Biochemist: The target is a DUF4154 domain-containing protein from Sphingomonadaceae.

Target sequence: MLAVGPIALGCAAPLAAELNVPIAVRVVSFVQPSPTGLITVAILYDPGDAASEAEAASIERAVGSGLSVGRSVVRAHRVPVSTMGSLSGYRVAFVTAGLRTEQGSIAIAANRASVLTISSDRACVQTGRCVVGVTASPKVQITVNRAAARAANIRFGSAFLMLVKEI

Starting minibinder sequence: MSDTIRNMKFELGGKSYEMVFEGEDVDLAGIILSYYESNLDDEKKSKYFEEAMNELIEKYENR

Predicted starting complex, target first:
Amino acid sequence: MLAVGPIALGCAAPLAAELNVPIAVRVVSFVQPSPTGLITVAILYDPGDAASEAEAASIERAVGSGLSVGRSVVRAHRVPVSTMGSLSGYRVAFVTAGLRTEQGSIAIAANRASVLTISSDRACVQTGRCVVGVTASPKVQITVNRAAARAANIRFGSAFLMLVKEI
Amino acid sequence: MSDTIRNMKFELGGKSYEMVFEGEDVDLAGIILSYYESNLDDEKKSKYFEEAMNELIEKYENR
């Protein structure tokens, strides 16, 4: 019996994450009043966690050098959660996988700065530590936590809210 | 300030469309179409999102 050559780098999980990312980066266009100009996004991640780093790379790739969203252009920056400090200067923070122990401190920082938090982690939105959840199931689901949105001073347009699950 | 303007090609209810959307309606159309396409195996849900998309289409056909 011979050792098989290269280990398949089949990244099924990253494919599921990619299905959610294009929607997630566009949610900010539905914040009221409608944003204009440059929107700076923090991609919060743990560089020591492979799933977190992979999701961060996927978001960074989707945004590229700048992404037209609504009446704005989105630019995203990777921010290791350990060096996060304040979130002032960001409009959006994407809370990547692997940050469950940090989600509480992220929520505090985001609420102080009125930053919209978006995550693919269903528990983050369900517990109110994130405002928006975009699930990675085979079907698209956007969830908005009403209390979390209020805590962060975030309001959404009614047309968007008719498409989402509000909790 | 300038609105995003995007020519979008899509399939809905077995028909092909090519239309121009503006601003946040570009993103709204994209989200509705994503929901529609991911729910094609569920007639009730796909019809709900088809109807939502038709309302947006009608808004732009009156311009």

All structures and changes in binding discussed here are computed predictions, unconfirmed by measurement.

With the starting binder as the reference, what does E24I do?

Structural biologist: It is predicted to impair binding. E24, in the binder's first helix, hydrogen-bonds to target S34. An isoleucine side chain cannot do that, which may explain the loss, though the new complex is too uncertain to show its contacts.

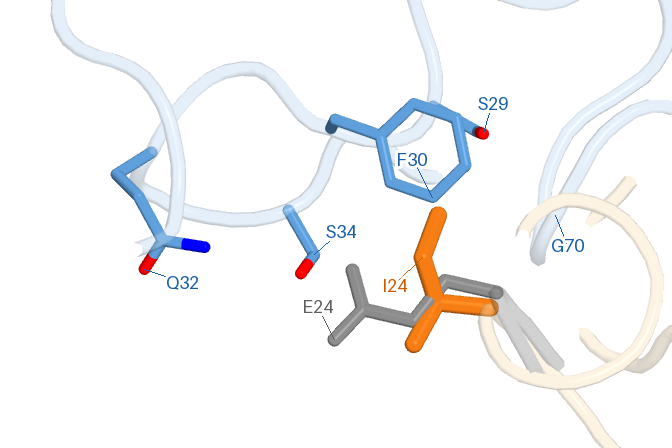
E24I is overlaid on the reference pose near target S29, F30 and S34, with the old side chain gray, the new one orange and target residues blue. Here and below, any dashes link polar atoms that lie close in one sampled model; the text follows the consensus of the predictions, so the two can differ.

Biochemist: What about D27Y?

Structural biologist: The modelled interaction gets weaker. Binder D27, on the same helix, lies against target R26, F30 and V69, forms a salt bridge with R26, and hydrogen-bonds to S29 and the G70 backbone. Tyrosine cannot be placed reliably, but its neutral bulk probably disrupts this network.

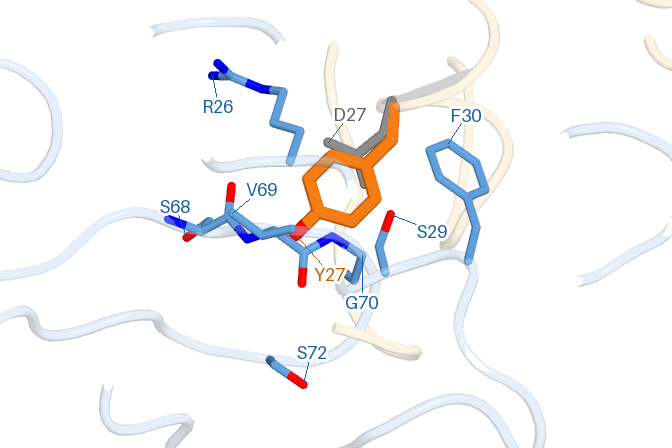
D27Y is overlaid on the reference pose beside target R26, S29, F30 and G70.

Biochemist: How do G23Y, E24K and I31V fare together?

Structural biologist: This design is expected to be a weaker binder, with no dependable bound arrangement. In the reference, binder I31 meets hydrophobic target residues I23, F30 and I142, which valine might reach less well. Reversing the charge at binder position 24 or enlarging the loop glycine near target G70 could also contribute.

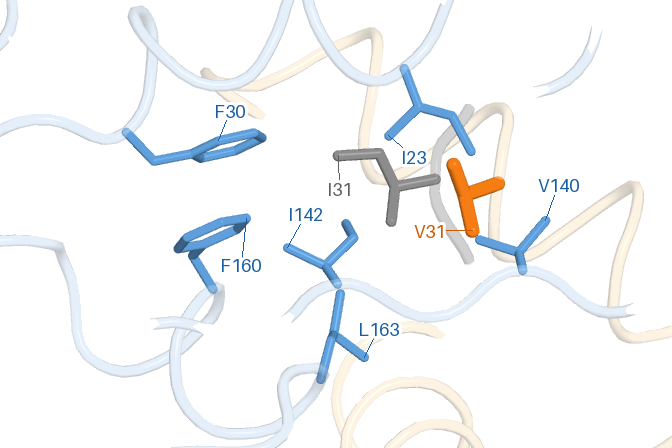
I31V is superimposed on the reference among target I23, F30 and I142.

Biochemist: And S34D, Y35E and F49L in the binder?

Structural biologist: They are predicted to impair binding. Binder Y35 rests along target V140, Q141 and I142, hydrogen-bonding to the backbones of I142 and L163. Binder S34 grazes target I23 and V140, and F49, in the binder's second helix, touches target L163. The new geometry is unresolved, but putting carboxylates on this largely nonpolar surface is plausibly costly.

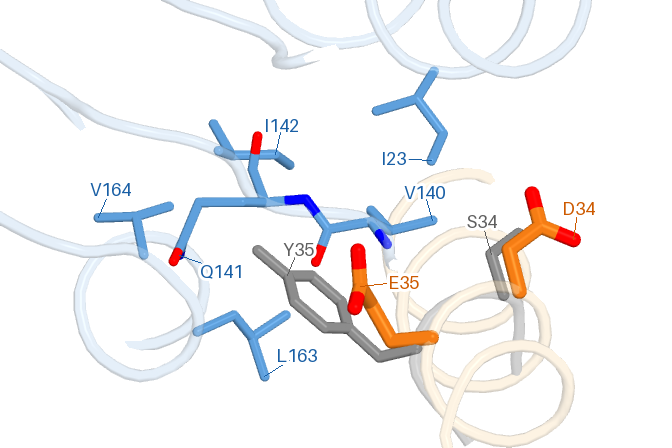
Y35E and S34D are overlaid on the reference near target I23, V140, I142 and L163.

Biochemist: What happens with E24K, S34N and Y48E?

Structural biologist: The modelled interaction weakens. Binder Y48 donates a hydrogen bond to the backbone of target M162, which charged glutamate cannot do, and E24K replaces the partner of target S34. Without a trustworthy pose or separate substitutions, the cause stays open.

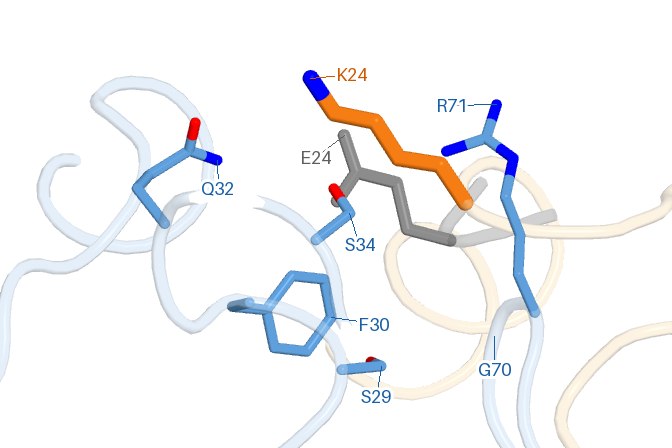
E24K is superimposed on the reference near target S29, S34 and R71.

Biochemist: What of M1D, G23Q and S38M?

Structural biologist: A weaker binder is expected. In the reference, binder loop residues M1 and G23 only brush target R71 and G70, respectively, while binder S38 sits against target K139. These modest contacts don't explain the result, and the new ones are uncertain.

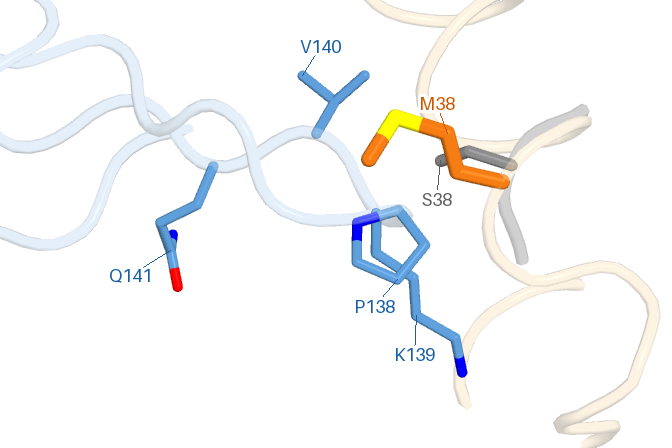
S38M is overlaid on the reference beside target K139 and V140.

Biochemist: How does D27L compare?

Structural biologist: It is predicted to impair binding, leaving the binder's placement in doubt. Leucine resembles aspartate in shape but cannot pair with target R26 or hydrogen-bond to S29, suggesting that this site needs polarity as well as fit.

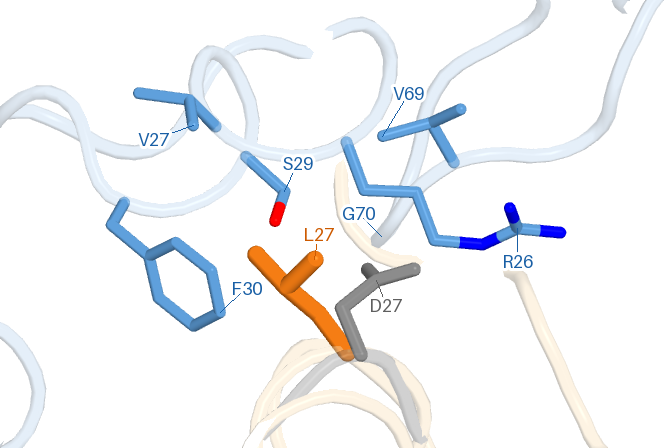
D27L is superimposed on the reference among target R26, S29, F30 and V69.

Biochemist: And Y35W?

Structural biologist: The modelled interaction becomes weaker. Tryptophan stays aromatic but lacks tyrosine's hydroxyl, and its larger rings may fit poorly between target V140, I142 and L163. That is an inference, since no reliable pose emerges.

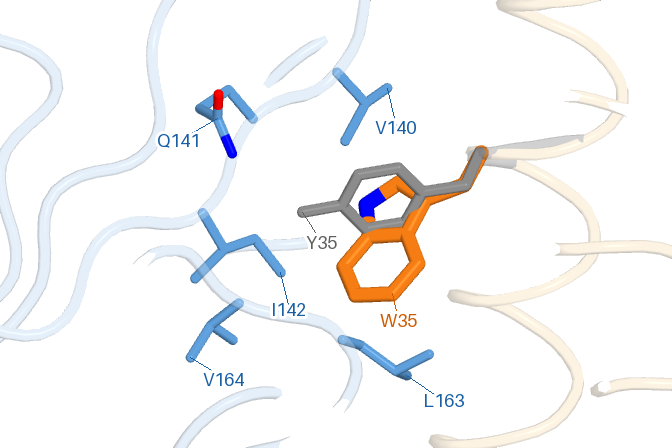
Y35W is overlaid on the reference near target V140, I142 and L163.

Biochemist: What does D27R do?

Structural biologist: It is expected to make a weaker binder. The new contacts cannot be trusted, but replacing the salt-bridge partner of target R26 with a long, positive side chain probably turns attraction into repulsion.

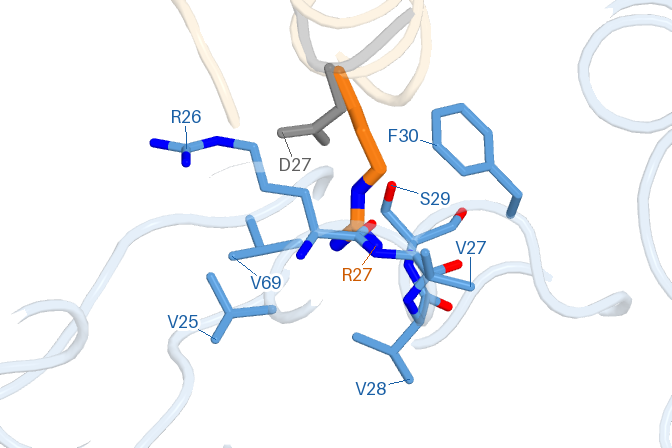
D27R is superimposed on the reference beside target R26, S29 and F30.

Biochemist: How about D3L, Y35R and S38A?

Structural biologist: Together they are predicted to impair binding. The binder gives up the D3 carboxylate that pairs with target R71, the Y35 ring beside target I142, and the hydroxyl of S38 near target K139. Any of these could matter, and the resulting arrangement is unclear.

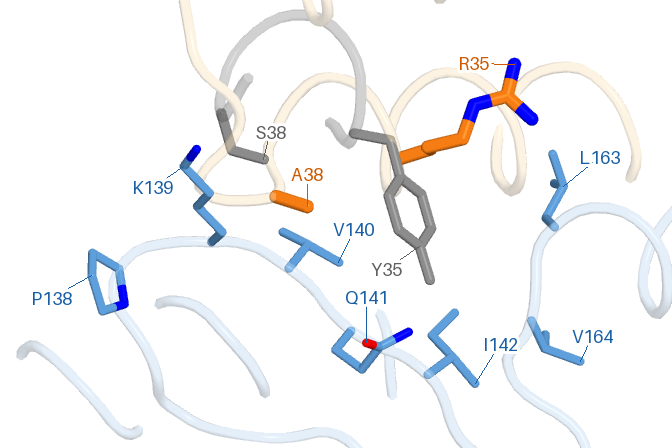
Y35R and S38A are overlaid on the reference near target K139, V140, I142 and L163.

Biochemist: What happens with E24Q?

Structural biologist: The modelled interaction gets stronger. Glutamine keeps the hydrogen bond to target S34, bonds to the backbone of target S29 and leans against target F30. Its amide can donate as well as accept hydrogen bonds, which may suit this spot. This design becomes the reference.

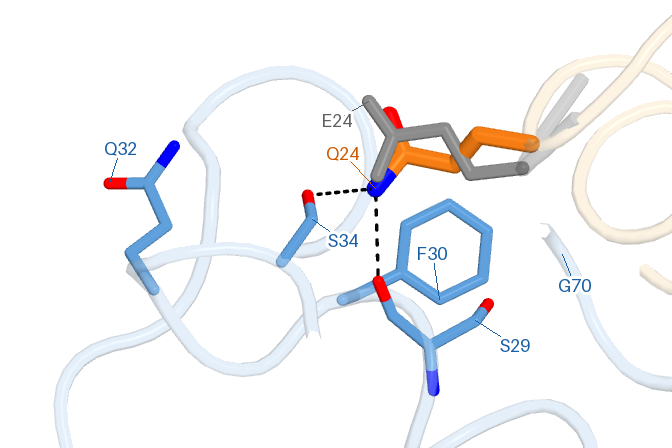
E24Q is shown with target S29, F30 and S34.

Biochemist: And G30F in the binder?

Structural biologist: It is predicted to improve binding greatly. Glycine, in the first helix, scarcely reaches target R26, whereas phenylalanine lies against P22, I23 and R26 on a target helix. The ring probably buries exposed nonpolar surface, and replacing glycine may also steady the binder's helix. Elsewhere, binder T4 gains contact with target S68, and binder D27 settles against target S29. The reference now carries E24Q and G30F.

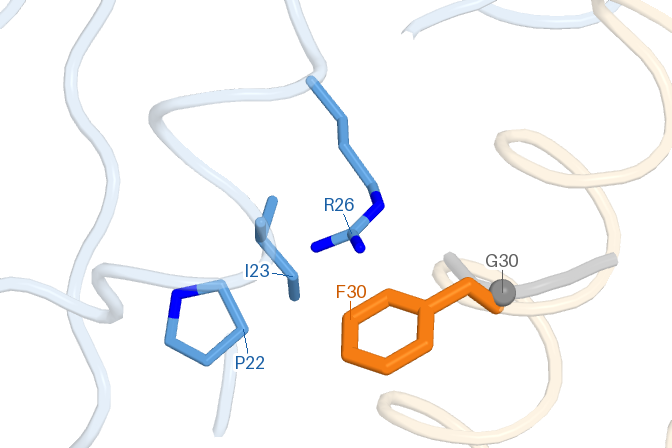
G30F is shown with target P22, I23 and R26.

Biochemist: What about Q24E, Y35L and A52K?

Structural biologist: This design is expected to be a stronger binder, and it becomes the reference. Back as glutamate, binder residue 24 trades contacts with target S29 and F30 for a salt bridge to R71. Binder L35 retains target V140 but gives up tyrosine's other contacts, including its hydrogen bonds. In the second helix, binder K52 reaches target L163, presumably through its hydrocarbon stem, where alanine has no consistent contact.

The packing just gained by binder T4 and D27 disappears, as does that of binder I31 against target I142. With so much lost, the contacts don't readily explain the gain, and no single substitution can take the credit.

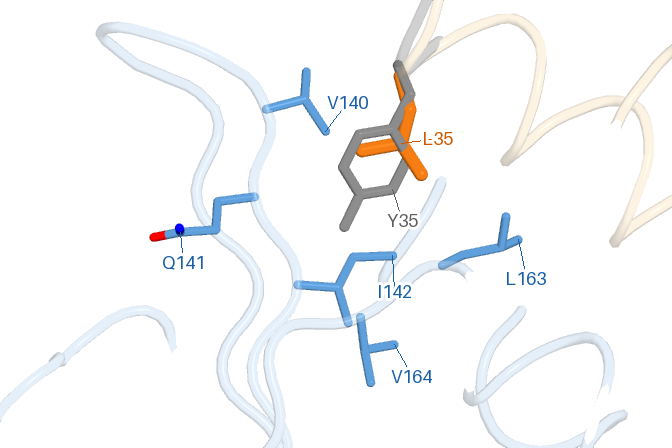
Y35L is shown with target V140, Q141, I142 and L163.

Biochemist: How do M1I, G23S and E24L fare?

Structural biologist: The modelled interaction gets far weaker, and the pose becomes unreliable. In the reference, binder M1 touches target G37 and V73, while binder G23 skims target G70 and R71. E24L removes the charge that pairs with target R71, but a branched residue at position 1 or a less flexible loop at 23 could also be responsible.

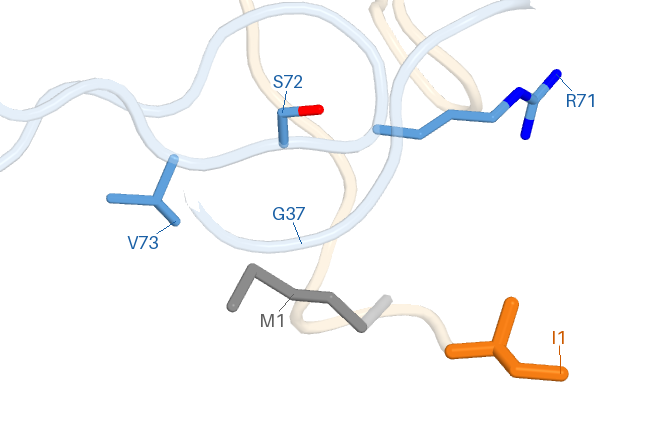
M1I is overlaid on the reference near target G37, R71 and V73.

Biochemist: What does D3Y do?

Structural biologist: Predicted binding is essentially unchanged, so the reference stays. Tyrosine still rests against target R71, without the salt bridge. Binder S2 gains contact with target S72, while binder M1 leaves target G37 and V73. This loop seems able to exchange contacts at little cost.

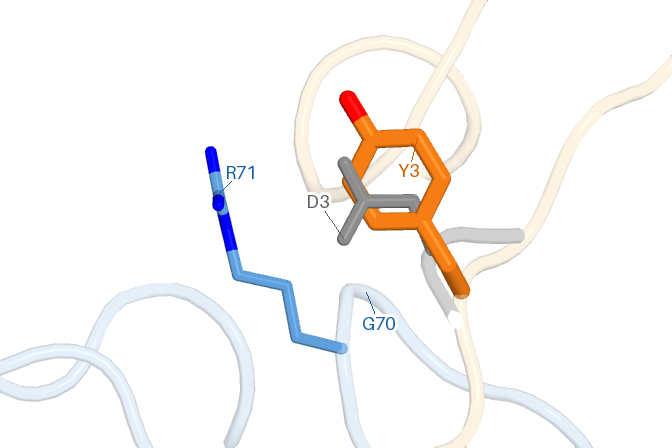
D3Y is shown with target G70 and R71.

Biochemist: And T4S, D27F and K52F?

Structural biologist: They are predicted to impair binding severely. In the reference, binder T4 hydrogen-bonds to the backbone of target G70, and binder K52 meets target L163. The new contacts are unknown. Losing D27's polar network is a likely contributor, given the other substitutions there, though the size of the drop cannot be assigned to it alone.

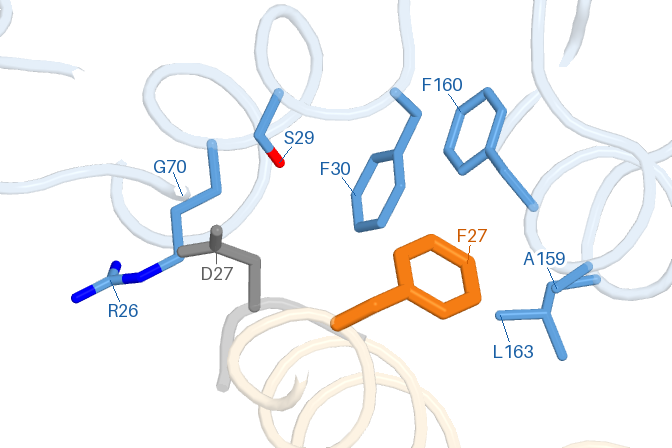
D27F is superimposed on the reference among target R26, S29, F30 and G70.

Biochemist: How does L28V compare?

Structural biologist: The design is expected to be a weaker binder. L28, in the binder's first helix, spans target F30 and A159, while valine reaches only F30. Leucine's extra length seems useful here, and valine is also less favorable in helices.

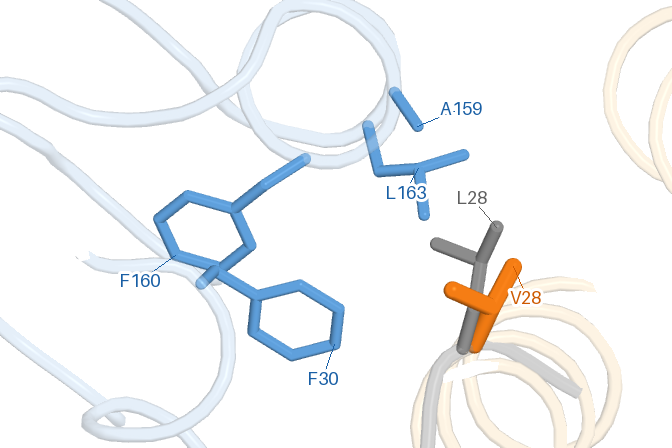
L28V is shown with target F30, A159, F160 and L163.

Biochemist: What happens with D3K, M8F and E24A?

Structural biologist: The modelled interaction stays about the same, and the reference is kept. Binder K3 still touches target R71, but positions 3 and 24 lose their salt bridges to it, and A24 only grazes target S29, F30 and G70. Position 8, on the binder's first strand, makes no consistent contact either way. Binder T4 and D27 regain their packing against target S68 and S29, which may compensate. Pairing with R71 looks dispensable in this combination.

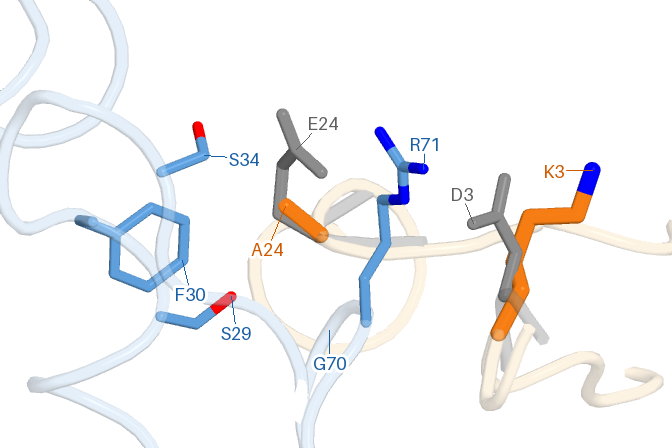
E24A and D3K are shown with target S29, F30, G70 and R71.

Biochemist: Which design comes out best overall?

Structural biologist: The one carrying G30F, Y35L and A52K, with position 24 back at its starting glutamate. It is expected to be a far stronger binder than the start, and its interface is predicted with confidence.

Its sequence: MSDTIRNMKFELGGKSYEMVFEGEDVDLAFIILSLYESNLDDEKKSKYFEEKMNELIEKYENR

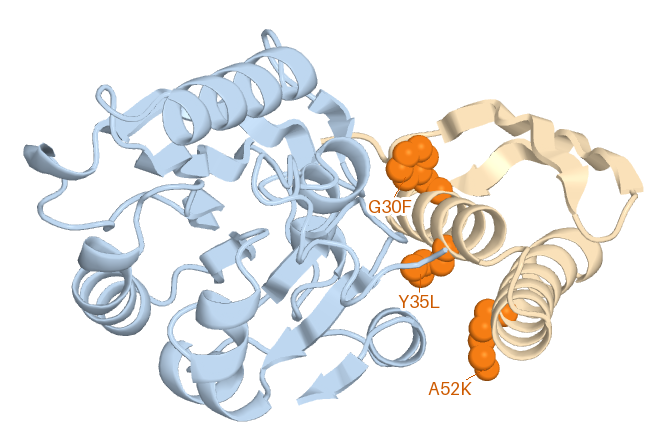
The whole complex is shown with the target pale blue, the binder pale orange, and the side chains from G30F, Y35L and A52K as orange spheres.

Biochemist: So what does this target want from a binder?

Structural biologist: The predictions favor a helix with a small acidic anchor beside hydrophobic side chains. Binder D27 supplies the anchor, engaging target R26, S29 and G70. Phenylalanine at binder position 30, covering target P22, I23 and R26, gives the clearest single gain, and leucine at 28 bridges target F30 and A159.

Other contacts are less directly tested. Binder I31 covers target I23 and F30, binder L35 meets target V140, and binder I32, F49 and K52 gather around target L163. Binder T4, S38 and Y48 hydrogen-bond to the target's backbone, and binder D41 pairs with target K139.

Binder position 3 is tolerant, while 24 depends on context: glutamine or glutamate suits it, alanine is tolerated in one combination, and isoleucine is disfavored. The predictions argue against hydrophobic, aromatic or positive replacements for D27, valine at 28 and tryptophan at 35. Charged residues at 35 also look unfavorable, though that evidence comes only from combined substitutions.